Researcher: A single tyrosine sits at the heart of this site, touched by all three of the binder's variable loops. The target is a J domain-containing protein from Alphaproteobacteria, perhaps only one domain of it, and the binder is a nanobody.
Target sequence: MQWTNKKGPLPSKLDEMRARTPREILGVADTASIVEIKTRYRELVKTYHPDSVDPFMRSYSEEALKIINDAYARLTRE
Starting binder sequence: QVQLQESGGGLVQAGGSLRLSCAVSGSISSLDVMGWYRQAPGKQREFVASILSNGRTDYRDSVKGRFTISRDNAKNTVYLQMNSLKPEDTAVYYCNAGRPKRPNSLEKETYWGQGTQVTVSS

Predicted structure:
Amino acid sequence: MQWTNKKGPLPSKLDEMRARTPREILGVADTASIVEIKTRYRELVKTYHPDSVDPFMRSYSEEALKIINDAYARLTRE
Amino acid sequence: QVQLQESGGGLVQAGGSLRLSCAVSGSISSLDVMGWYRQAPGKQREFVASILSNGRTDYRDSVKGRFTISRDNAKNTVYLQMNSLKPEDTAVYYCNAGRPKRPNSLEKETYWGQGTQVTVSS
Repeated sequence: MQWTNKKGPLPSKLDEMRARTPREILGVADTASIVEIKTRYRELVKTYHPDSVDPFMRSYSEEALKIINDAYARLTRE
Repeated sequence: QVQLQESGGGLVQAGGSLRLSCAVSGSISSLDVMGWYRQAPGKQREFVASILSNGRTDYRDSVKGRFTISRDNAKNTVYLQMNSLKPEDTAVYYCNAGRPKRPNSLEKETYWGQGTQVTVSS
């Protein structure tokens, strides 16, 4: 295992999240209602809130929450 | 299997500097979060600094401006440059790594080094 061996930084879970569709990022079905989307979003915000995580994971959680917020905004835009 | 090996600890006068290194070896494709904790005698282990794979850093407030975390991905090594050291920085410093198991979960694999002693005399 190596962090880099050829060209650049090793892929991260944040990179993996960014590559997914908004529904995949929130973890909701393609058929999920707006109520289900909002419910899932609230669960994720609670999970990733910096005050709810180990300080070691705080920066990761903030980056992840930014991705989640963008996905939610795209799913709820009129 | 991931292994973390710290080095660079020692005894230093207040106001001095040390650079800690954490070499990563073993078979893992990436480590999303690397960083340092410390533990002084009789105290709980406390967060010092972290660095993400994208280079974003975070610090305990009491070390901001004095400590700098960095990584050299080609060498699979993380560094902690500690400047303006104070007696209260005396502790065993532990390298730590984490990788979330899934993109949208904080459940993670966690790896620890053995620790390196830093002693700051007044």
Numbering runs sequentially along each chain. Which tyrosine is it, and what surrounds it?

Modeller: It is the target's Tyr60. Around it lie Lys13, Phe56, Met57 and Ser59, with acidic Glu62 and Glu63 to one side. The binder's Asp32 and Val33 in CDR1, Leu52 in CDR2, and Pro100 and Leu106 in CDR3 all touch Tyr60. Binder Arg56 pairs with Glu62 and Glu63. Every structure and outcome we discuss is a model's prediction, and experiments could disagree.

Researcher: The starting design is the first incumbent. Start in CDR3. True or false: phenylalanine in place of Pro100 makes the binder a weaker binder of the target.

Modeller: False; its predicted binding barely shifts, so the incumbent stays. Pro100 packs against the target's Lys13 and Tyr60, and Phe100 keeps both and adds Met57. Elsewhere, binder Ser30 loses a hydrogen bond to the backbone of Pro11. The larger aromatic surface may simply be offset by such losses.

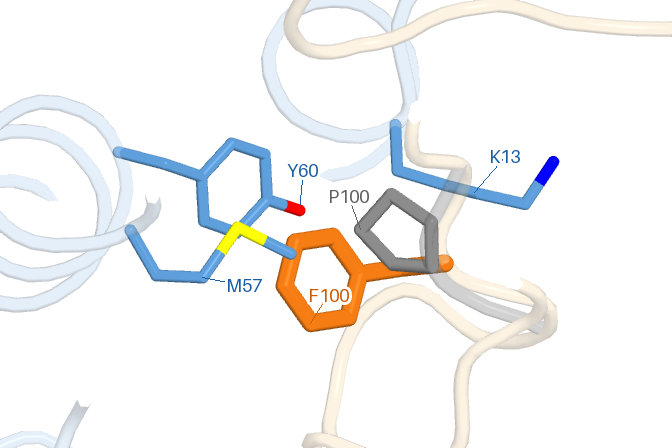
Phenylalanine (orange) in place of Pro100 (gray), with target residues Lys13, Met57 and Tyr60 in blue. Dashes in these pictures mark polar contacts in a single prediction; the text goes by what most predictions agree on, which may be fewer bonds.

Researcher: Next, four mutations together: tyrosine in place of Asp32, methionine in place of Val33, leucine in place of Gly35 and aspartate in place of Arg99. Does this variant hurt the binder's binding?

Modeller: Yes, it is predicted to hurt binding badly. In the incumbent, Asp32 touches Ser12, Lys13 and Tyr60 and hydrogen-bonds to Lys13's backbone, while Val33 packs on Phe56, Met57 and Tyr60. Gly35 only grazes Phe56, and Arg99 has no steady contact. The variant gives no reliable complex, so its new contacts can't be read, and the blame can't be divided among the four.

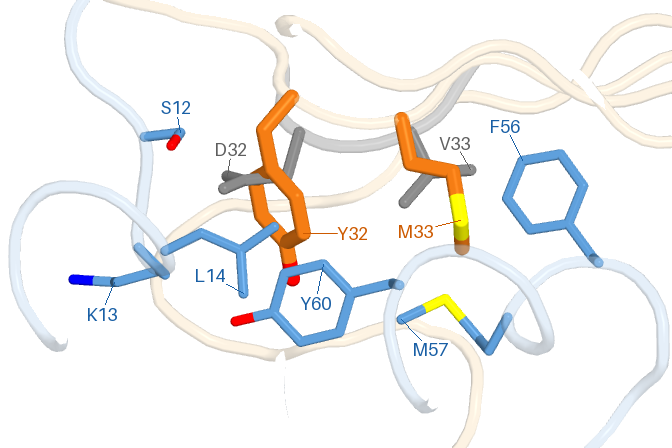
Tyrosine in place of Asp32 and methionine in place of Val33, laid onto the earlier design's pose, with target residues Ser12, Lys13, Leu14, Phe56, Met57 and Tyr60.

Researcher: Would swapping the incumbent for the variant with threonine in place of Ser27, at the start of CDR1, improve our hit against the target?

Modeller: No, it's a lateral change by prediction. Neither Ser27 nor Thr27 makes a steady contact with the target. The two side chains are also alike, both small and carrying a hydroxyl, so a small effect is unsurprising.

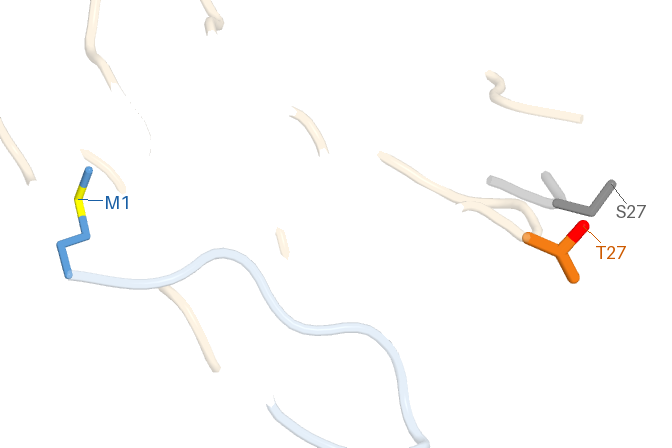
Threonine in place of Ser27, with target residue Met1.

Researcher: Back to CDR3. If leucine in place of Pro100 were the only difference from the incumbent, would binding remain the same?

Modeller: No, it would increase, according to the model. Leu100 still packs on Lys13 and Tyr60, and its backbone now hydrogen-bonds to Lys13. Binder Ser50 also gains contact with Phe56, although Ser30's bond to Pro11 is lost. Leucine probably suits this spot because it is greasy enough for Tyr60 while the added backbone bond helps hold the loop. This variant becomes the incumbent.

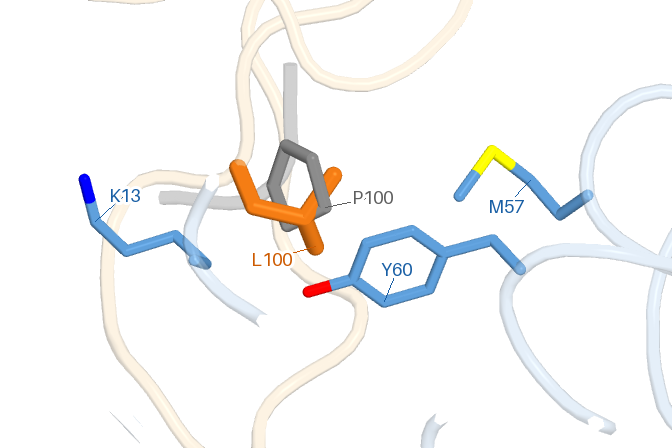
Leucine in place of Pro100, with target residues Lys13, Met57 and Tyr60.

Researcher: Another set of four, on that new incumbent: glutamate in place of Val33, methionine in place of Gly35, valine in place of Leu52 and serine in place of Leu100. How would they change the binder's engagement with the target?

Modeller: They weaken it drastically in the prediction, and again no dependable complex emerges. The incumbent's Val33 packs on Phe56, Met57 and Tyr60, Leu52 on Ser59 and Tyr60, and Leu100 on Lys13 and Tyr60. Putting a charge and a small polar side chain among those contacts may be costly, but the set can't show which mutation does the damage.

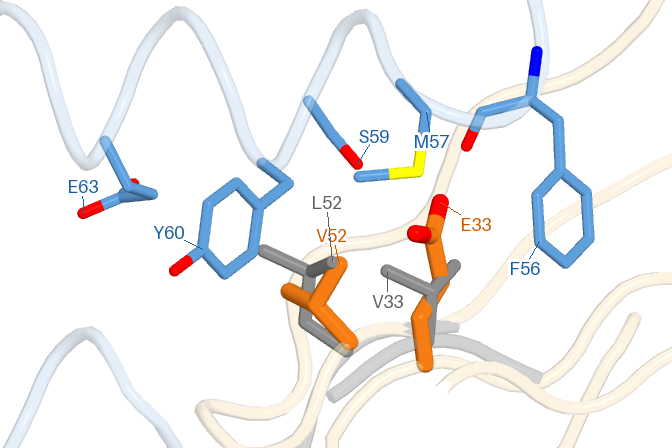
Glutamate in place of Val33 and valine in place of Leu52, laid onto the earlier design's pose, with target residues Phe56, Met57, Ser59, Tyr60 and Glu63.

Researcher: True or false: arginine in place of Lys108, late in CDR3, makes the binder a weaker binder of the target.

Modeller: False; the model sees almost no difference, and the incumbent stays. Lys108 packs on Met57. Arg108 does too, and adds a salt bridge with the target's Asp54. Against that, Val33 loses Tyr60 and Ser50 loses Phe56. Both residues are positive, so the basic character of the spot is preserved.

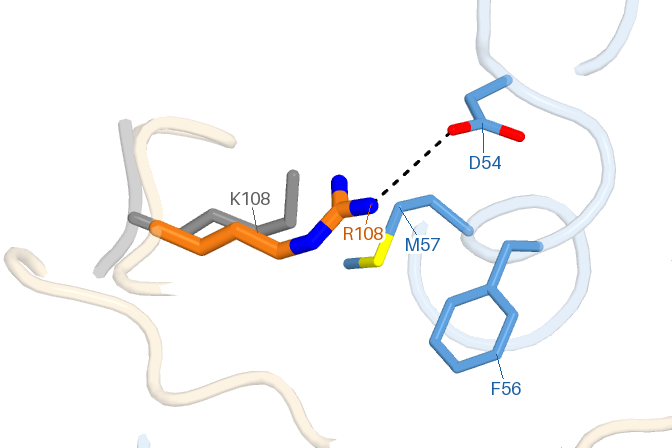
Arginine in place of Lys108, with target residues Asp54, Phe56 and Met57.

Researcher: Does lysine in place of Arg102, also in CDR3, hurt the binder's binding?

Modeller: No, predicted binding is essentially unchanged. Arg102 makes only marginal contact with Lys13, and so does Lys102. One positive side chain replaces another where little is at stake.

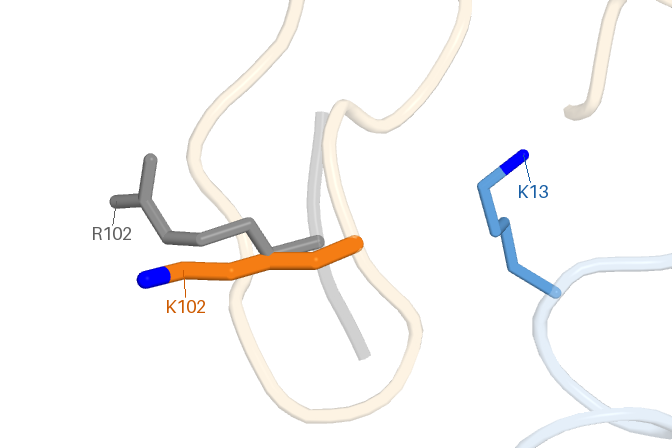
Lysine in place of Arg102, with target residue Lys13.

Researcher: Would swapping the incumbent for the variant with tryptophan in place of Lys101, right next door, improve our hit?

Modeller: No, a severe setback by prediction. Yet Lys101 has only a glancing contact with Lys13, and Trp101 looks the same. The contacts don't explain the drop.

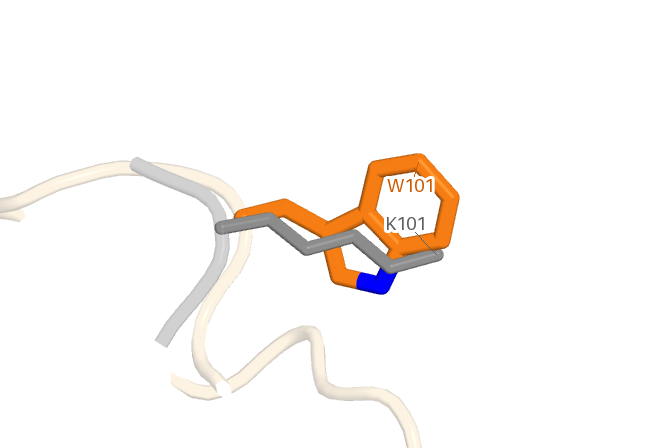
Tryptophan in place of Lys101, with no target residue close enough to be drawn.

Researcher: Over to CDR2. If glutamate in place of Asn54 were the only difference from the incumbent, would binding remain the same?

Modeller: Yes, it is expected to remain about the same. Asn54 just brushes Glu63. Glu54 forms a salt bridge with the target's Arg18, but also sits near the like-charged Glu63. Arg56 meanwhile loses its packing on Ser59 and Glu62, and Asp32 its packing on Tyr60. The new attraction is plausibly cancelled by the repulsion and those losses.

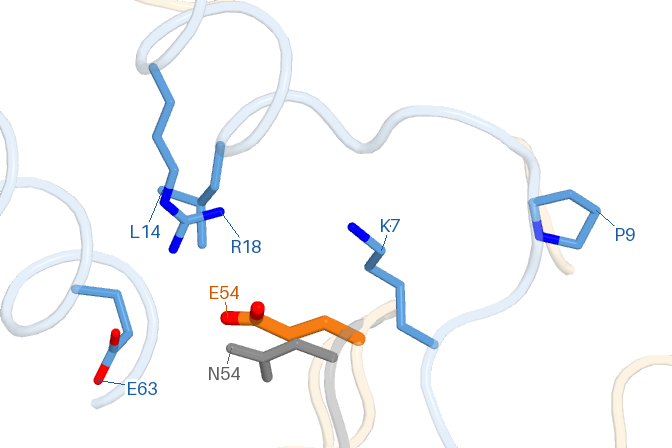
Glutamate in place of Asn54, with target residues Lys7, Pro9, Leu14, Arg18 and Glu63.

Researcher: How would asparagine in place of Leu100 change the binder's engagement with the target?

Modeller: It weakens engagement, the model predicts. Asn100 still packs on Lys13 and Tyr60 and gains a hydrogen bond to Tyr60, but the backbone bond to Lys13 goes. A polar side chain seems a poor trade for leucine's greasy one here.

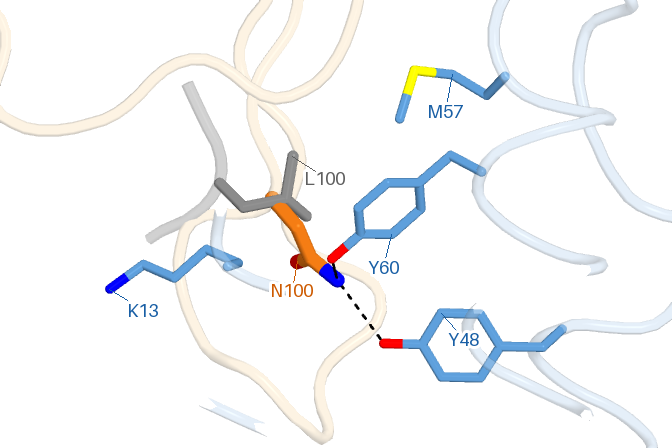
Asparagine in place of Leu100, with target residues Lys13, Tyr48, Met57 and Tyr60.

Researcher: Now CDR1 alone. True or false: valine in place of Asp32 makes the binder a weaker binder of the target.

Modeller: True, it becomes far weaker in the prediction. Val32 still packs on Lys13 and Tyr60, but Asp32's hydrogen bond to Lys13's backbone is gone, as is its contact with Ser12. Neighbouring Val33 also loses Met57 and Tyr60. Valine can't replace the polar bond, nor offer a negative charge near Lys13, which likely matters.

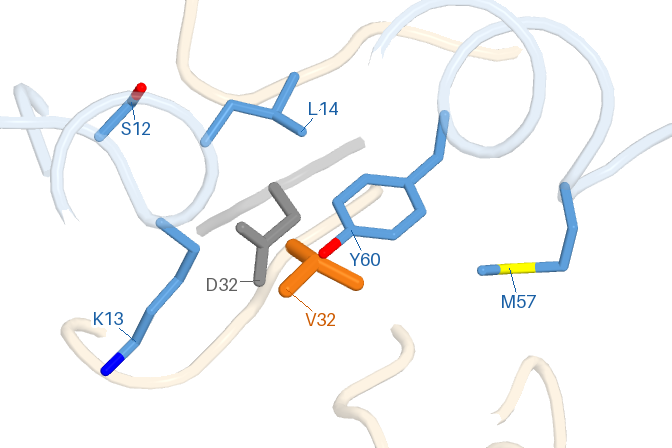
Valine in place of Asp32, with target residues Ser12, Lys13, Leu14, Met57 and Tyr60.

Researcher: Does aspartate in place of Gly35, at the end of CDR1, hurt the binder's binding?

Modeller: Yes, the predicted harm is large, and no trustworthy complex comes back. Gly35 barely meets Phe56, so few direct contacts are at stake. Aspartate brings both bulk and charge where glycine has no side chain, and one or both may be unwelcome.

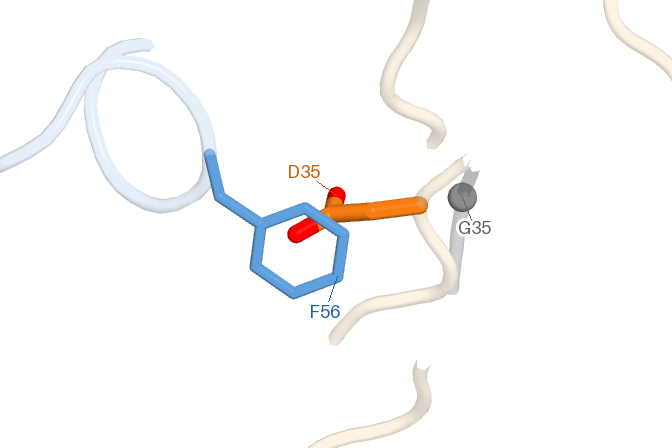
Aspartate in place of Gly35, laid onto the earlier design's pose, with target residue Phe56.

Researcher: Would swapping the incumbent for the variant with phenylalanine in place of Leu52, in CDR2, improve our hit?

Modeller: No, a setback in the model. Phe52 keeps Leu52's contacts with Ser59 and Tyr60 and adds Met57, but the whole pose shifts. Asp32 loses its hydrogen bond to Lys13's backbone and its packing on Lys13 and Tyr60. The bigger ring may gain local contact at CDR1's expense.

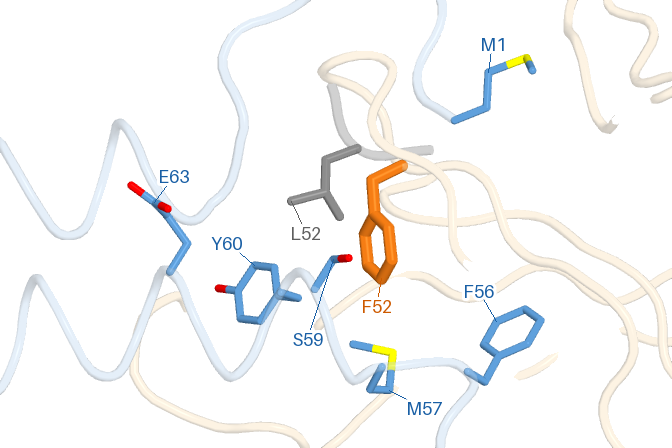
Phenylalanine in place of Leu52, with target residues Met1, Phe56, Met57, Ser59, Tyr60 and Glu63.

Researcher: If glutamine in place of Leu100 were the only difference from the incumbent, would binding remain the same?

Modeller: No, it would decrease, by prediction. Gln100 hydrogen-bonds to Tyr48 and Tyr60 and packs on both, but gives up Lys13 entirely. Pro103 also loses Lys13 and Glu16. As with asparagine, new polar bonds don't appear to repay the loss of leucine.

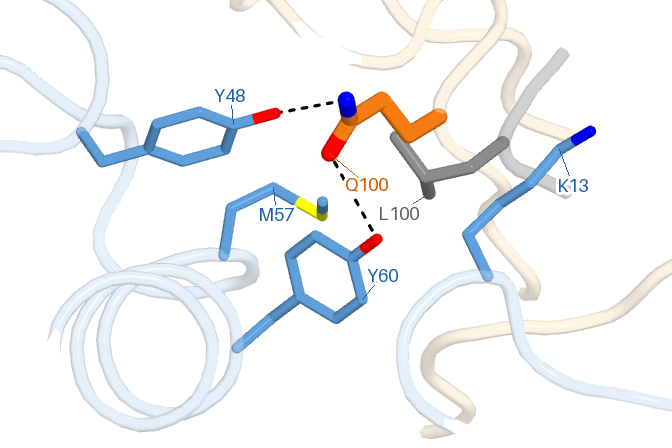
Glutamine in place of Leu100, with target residues Lys13, Tyr48, Met57 and Tyr60.

Researcher: How would tryptophan in place of Leu52 change the binder's engagement with the target?

Modeller: It weakens engagement greatly in the model. Trp52 packs on Met57 and Tyr60 but drops Ser59, and Asp32 again loses its bond to Lys13's backbone and its packing on Lys13 and Tyr60. Size is the likely problem, as with phenylalanine.

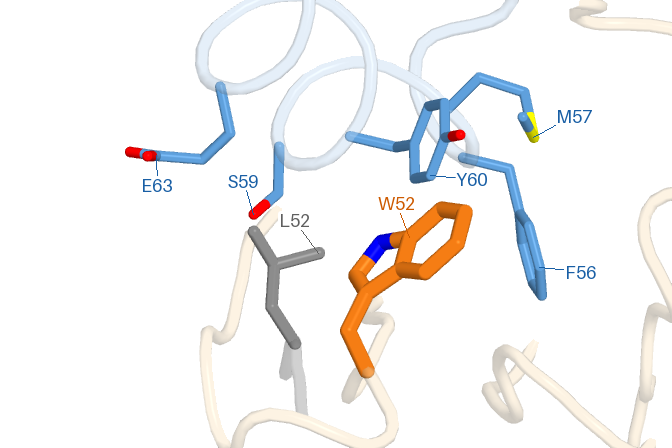
Tryptophan in place of Leu52, with target residues Phe56, Met57, Ser59, Tyr60 and Glu63.

Researcher: True or false: valine in place of Met34, in CDR1, makes the binder a weaker binder of the target.

Modeller: False; its computed binding barely shifts. Met34 and Val34 both just reach Phe56. Asp32 loses Tyr60, while Tyr59's backbone gains a hydrogen bond to the target's Arg58. One nonpolar side chain stands in for another.

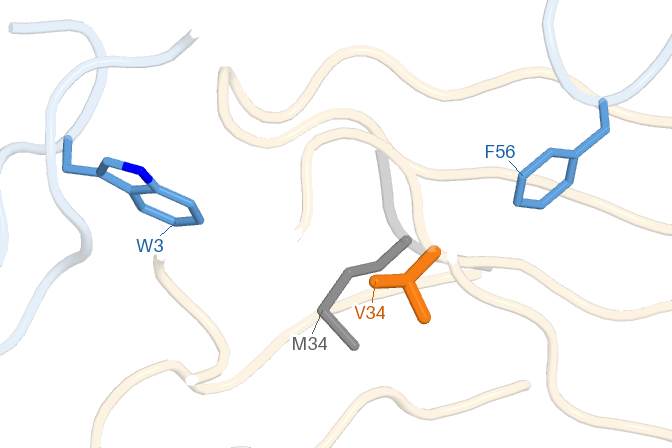
Valine in place of Met34, with target residues Trp3 and Phe56.

Researcher: Does glycine in place of Ser50, at the start of CDR2, hurt the binder's binding?

Modeller: Yes, it is predicted to hurt binding. Ser50 packs on Phe56, and Gly50, lacking a side chain, makes no steady contact. Ser30 gains a hydrogen bond to Lys13 and Leu52 reaches Glu63, but these don't seem to compensate.

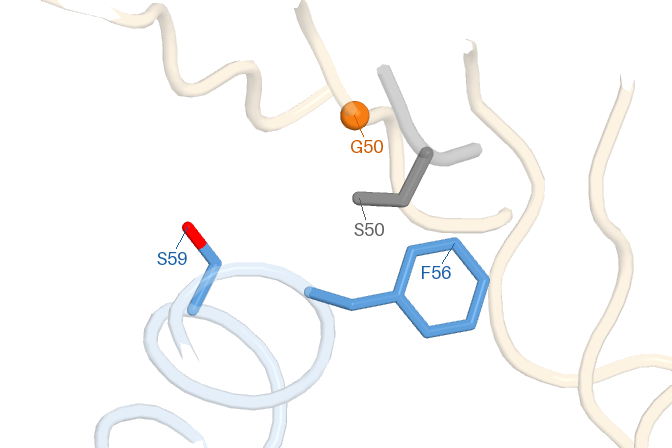
Glycine in place of Ser50, with target residues Phe56 and Ser59.

Researcher: Would swapping the incumbent for the variant with leucine in place of Met34 improve our hit?

Modeller: Yes, an improvement by prediction, and it becomes the incumbent, keeping Leu100. The contacts don't explain why. Leu34 grazes Phe56 just as Met34 does, and Asp32 even loses its hydrogen bond to Lys13's backbone and its packing on Tyr60.

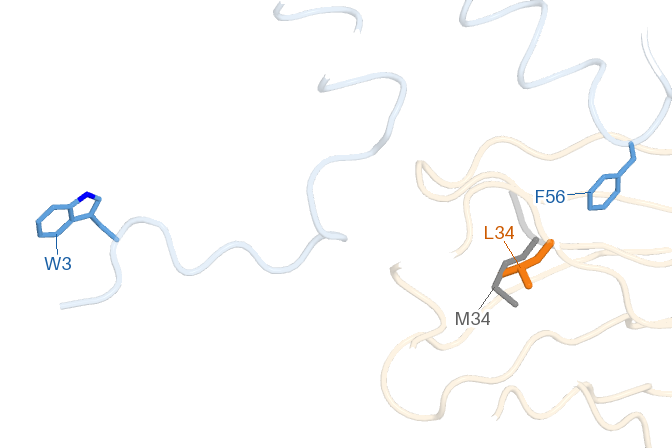
Leucine in place of Met34, with target residues Trp3 and Phe56.

Researcher: Four more together: serine in place of Asn54, lysine in place of Gly98, phenylalanine in place of Pro103 and arginine in place of Lys108. If these were the only differences from the incumbent, would binding remain the same?

Modeller: No, it would increase, the model says, and all four carry forward. Pro103 packs on Lys13, Glu16, Met17 and Arg20; Phe103 swaps Lys13 for Glu24 and keeps the rest. Lys98 now packs on Phe56 and Met57, where Gly98 hardly reached Phe56. Arg108 stays on Met57, and Ser54, like Asn54, has no steady contact. Asp32 regains its bond to Lys13's backbone and its packing on Tyr60. The added side-chain surface at 98 and 103 may contribute, but the gain belongs to the set.

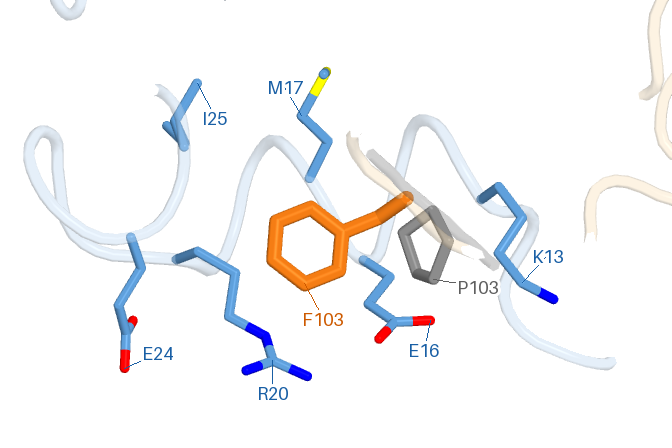
Phenylalanine in place of Pro103, with target residues Lys13, Glu16, Met17, Arg20, Glu24 and Ile25.

Researcher: Which design finishes best overall?

Modeller: That last variant, predicted to be far better than the starting design. It carries Leu34, Ser54, Lys98, Leu100, Phe103 and Arg108.
Final binder sequence: QVQLQESGGGLVQAGGSLRLSCAVSGSISSLDVLGWYRQAPGKQREFVASILSSGRTDYRDSVKGRFTISRDNAKNTVYLQMNSLKPEDTAVYYCNAKRLKRFNSLERETYWGQGTQVTVSS

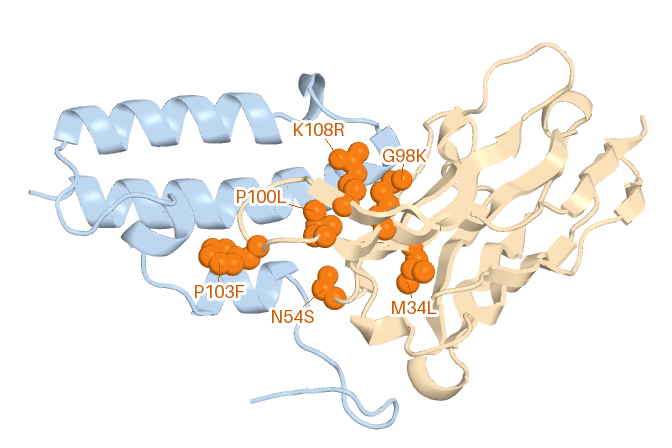
The whole final complex, with the target in pale blue, the binder in pale orange and the side chains that differ from the start as orange spheres.

Researcher: So what does this target want from a binder?

Modeller: The predictions favor a greasy centre with charges placed around it. At 100, leucine does best against Lys13 and Tyr60: proline and phenylalanine rank below it, and asparagine and glutamine lose ground despite new hydrogen bonds. At 52, keep leucine, since phenylalanine and tryptophan disturb CDR1's hold on Lys13. Valine there is tested only within a failing set.

Researcher: And the polar and charged positions?

Modeller: Keep aspartate at 32, for Lys13's backbone; valine there is very costly. Keep serine at 50 rather than glycine, for Phe56. Arg56 is never varied, but its salt bridges with Glu62 and Glu63 persist in the final design, so a positive side chain makes sense there. At 108, lysine and arginine look interchangeable.

Researcher: What should a designer avoid?

Modeller: Aspartate at 35, and tryptophan at 101, even though the contacts can't explain the latter. Larger side chains at 35 and changes at 33 appear only in failing sets, so caution there is sensible but unproven. Leucine at 34 is favored, for reasons unclear. Phenylalanine at 103, along Glu16, Met17, Arg20 and Glu24, and lysine at 98, over Phe56 and Met57, look promising, but each still needs testing alone.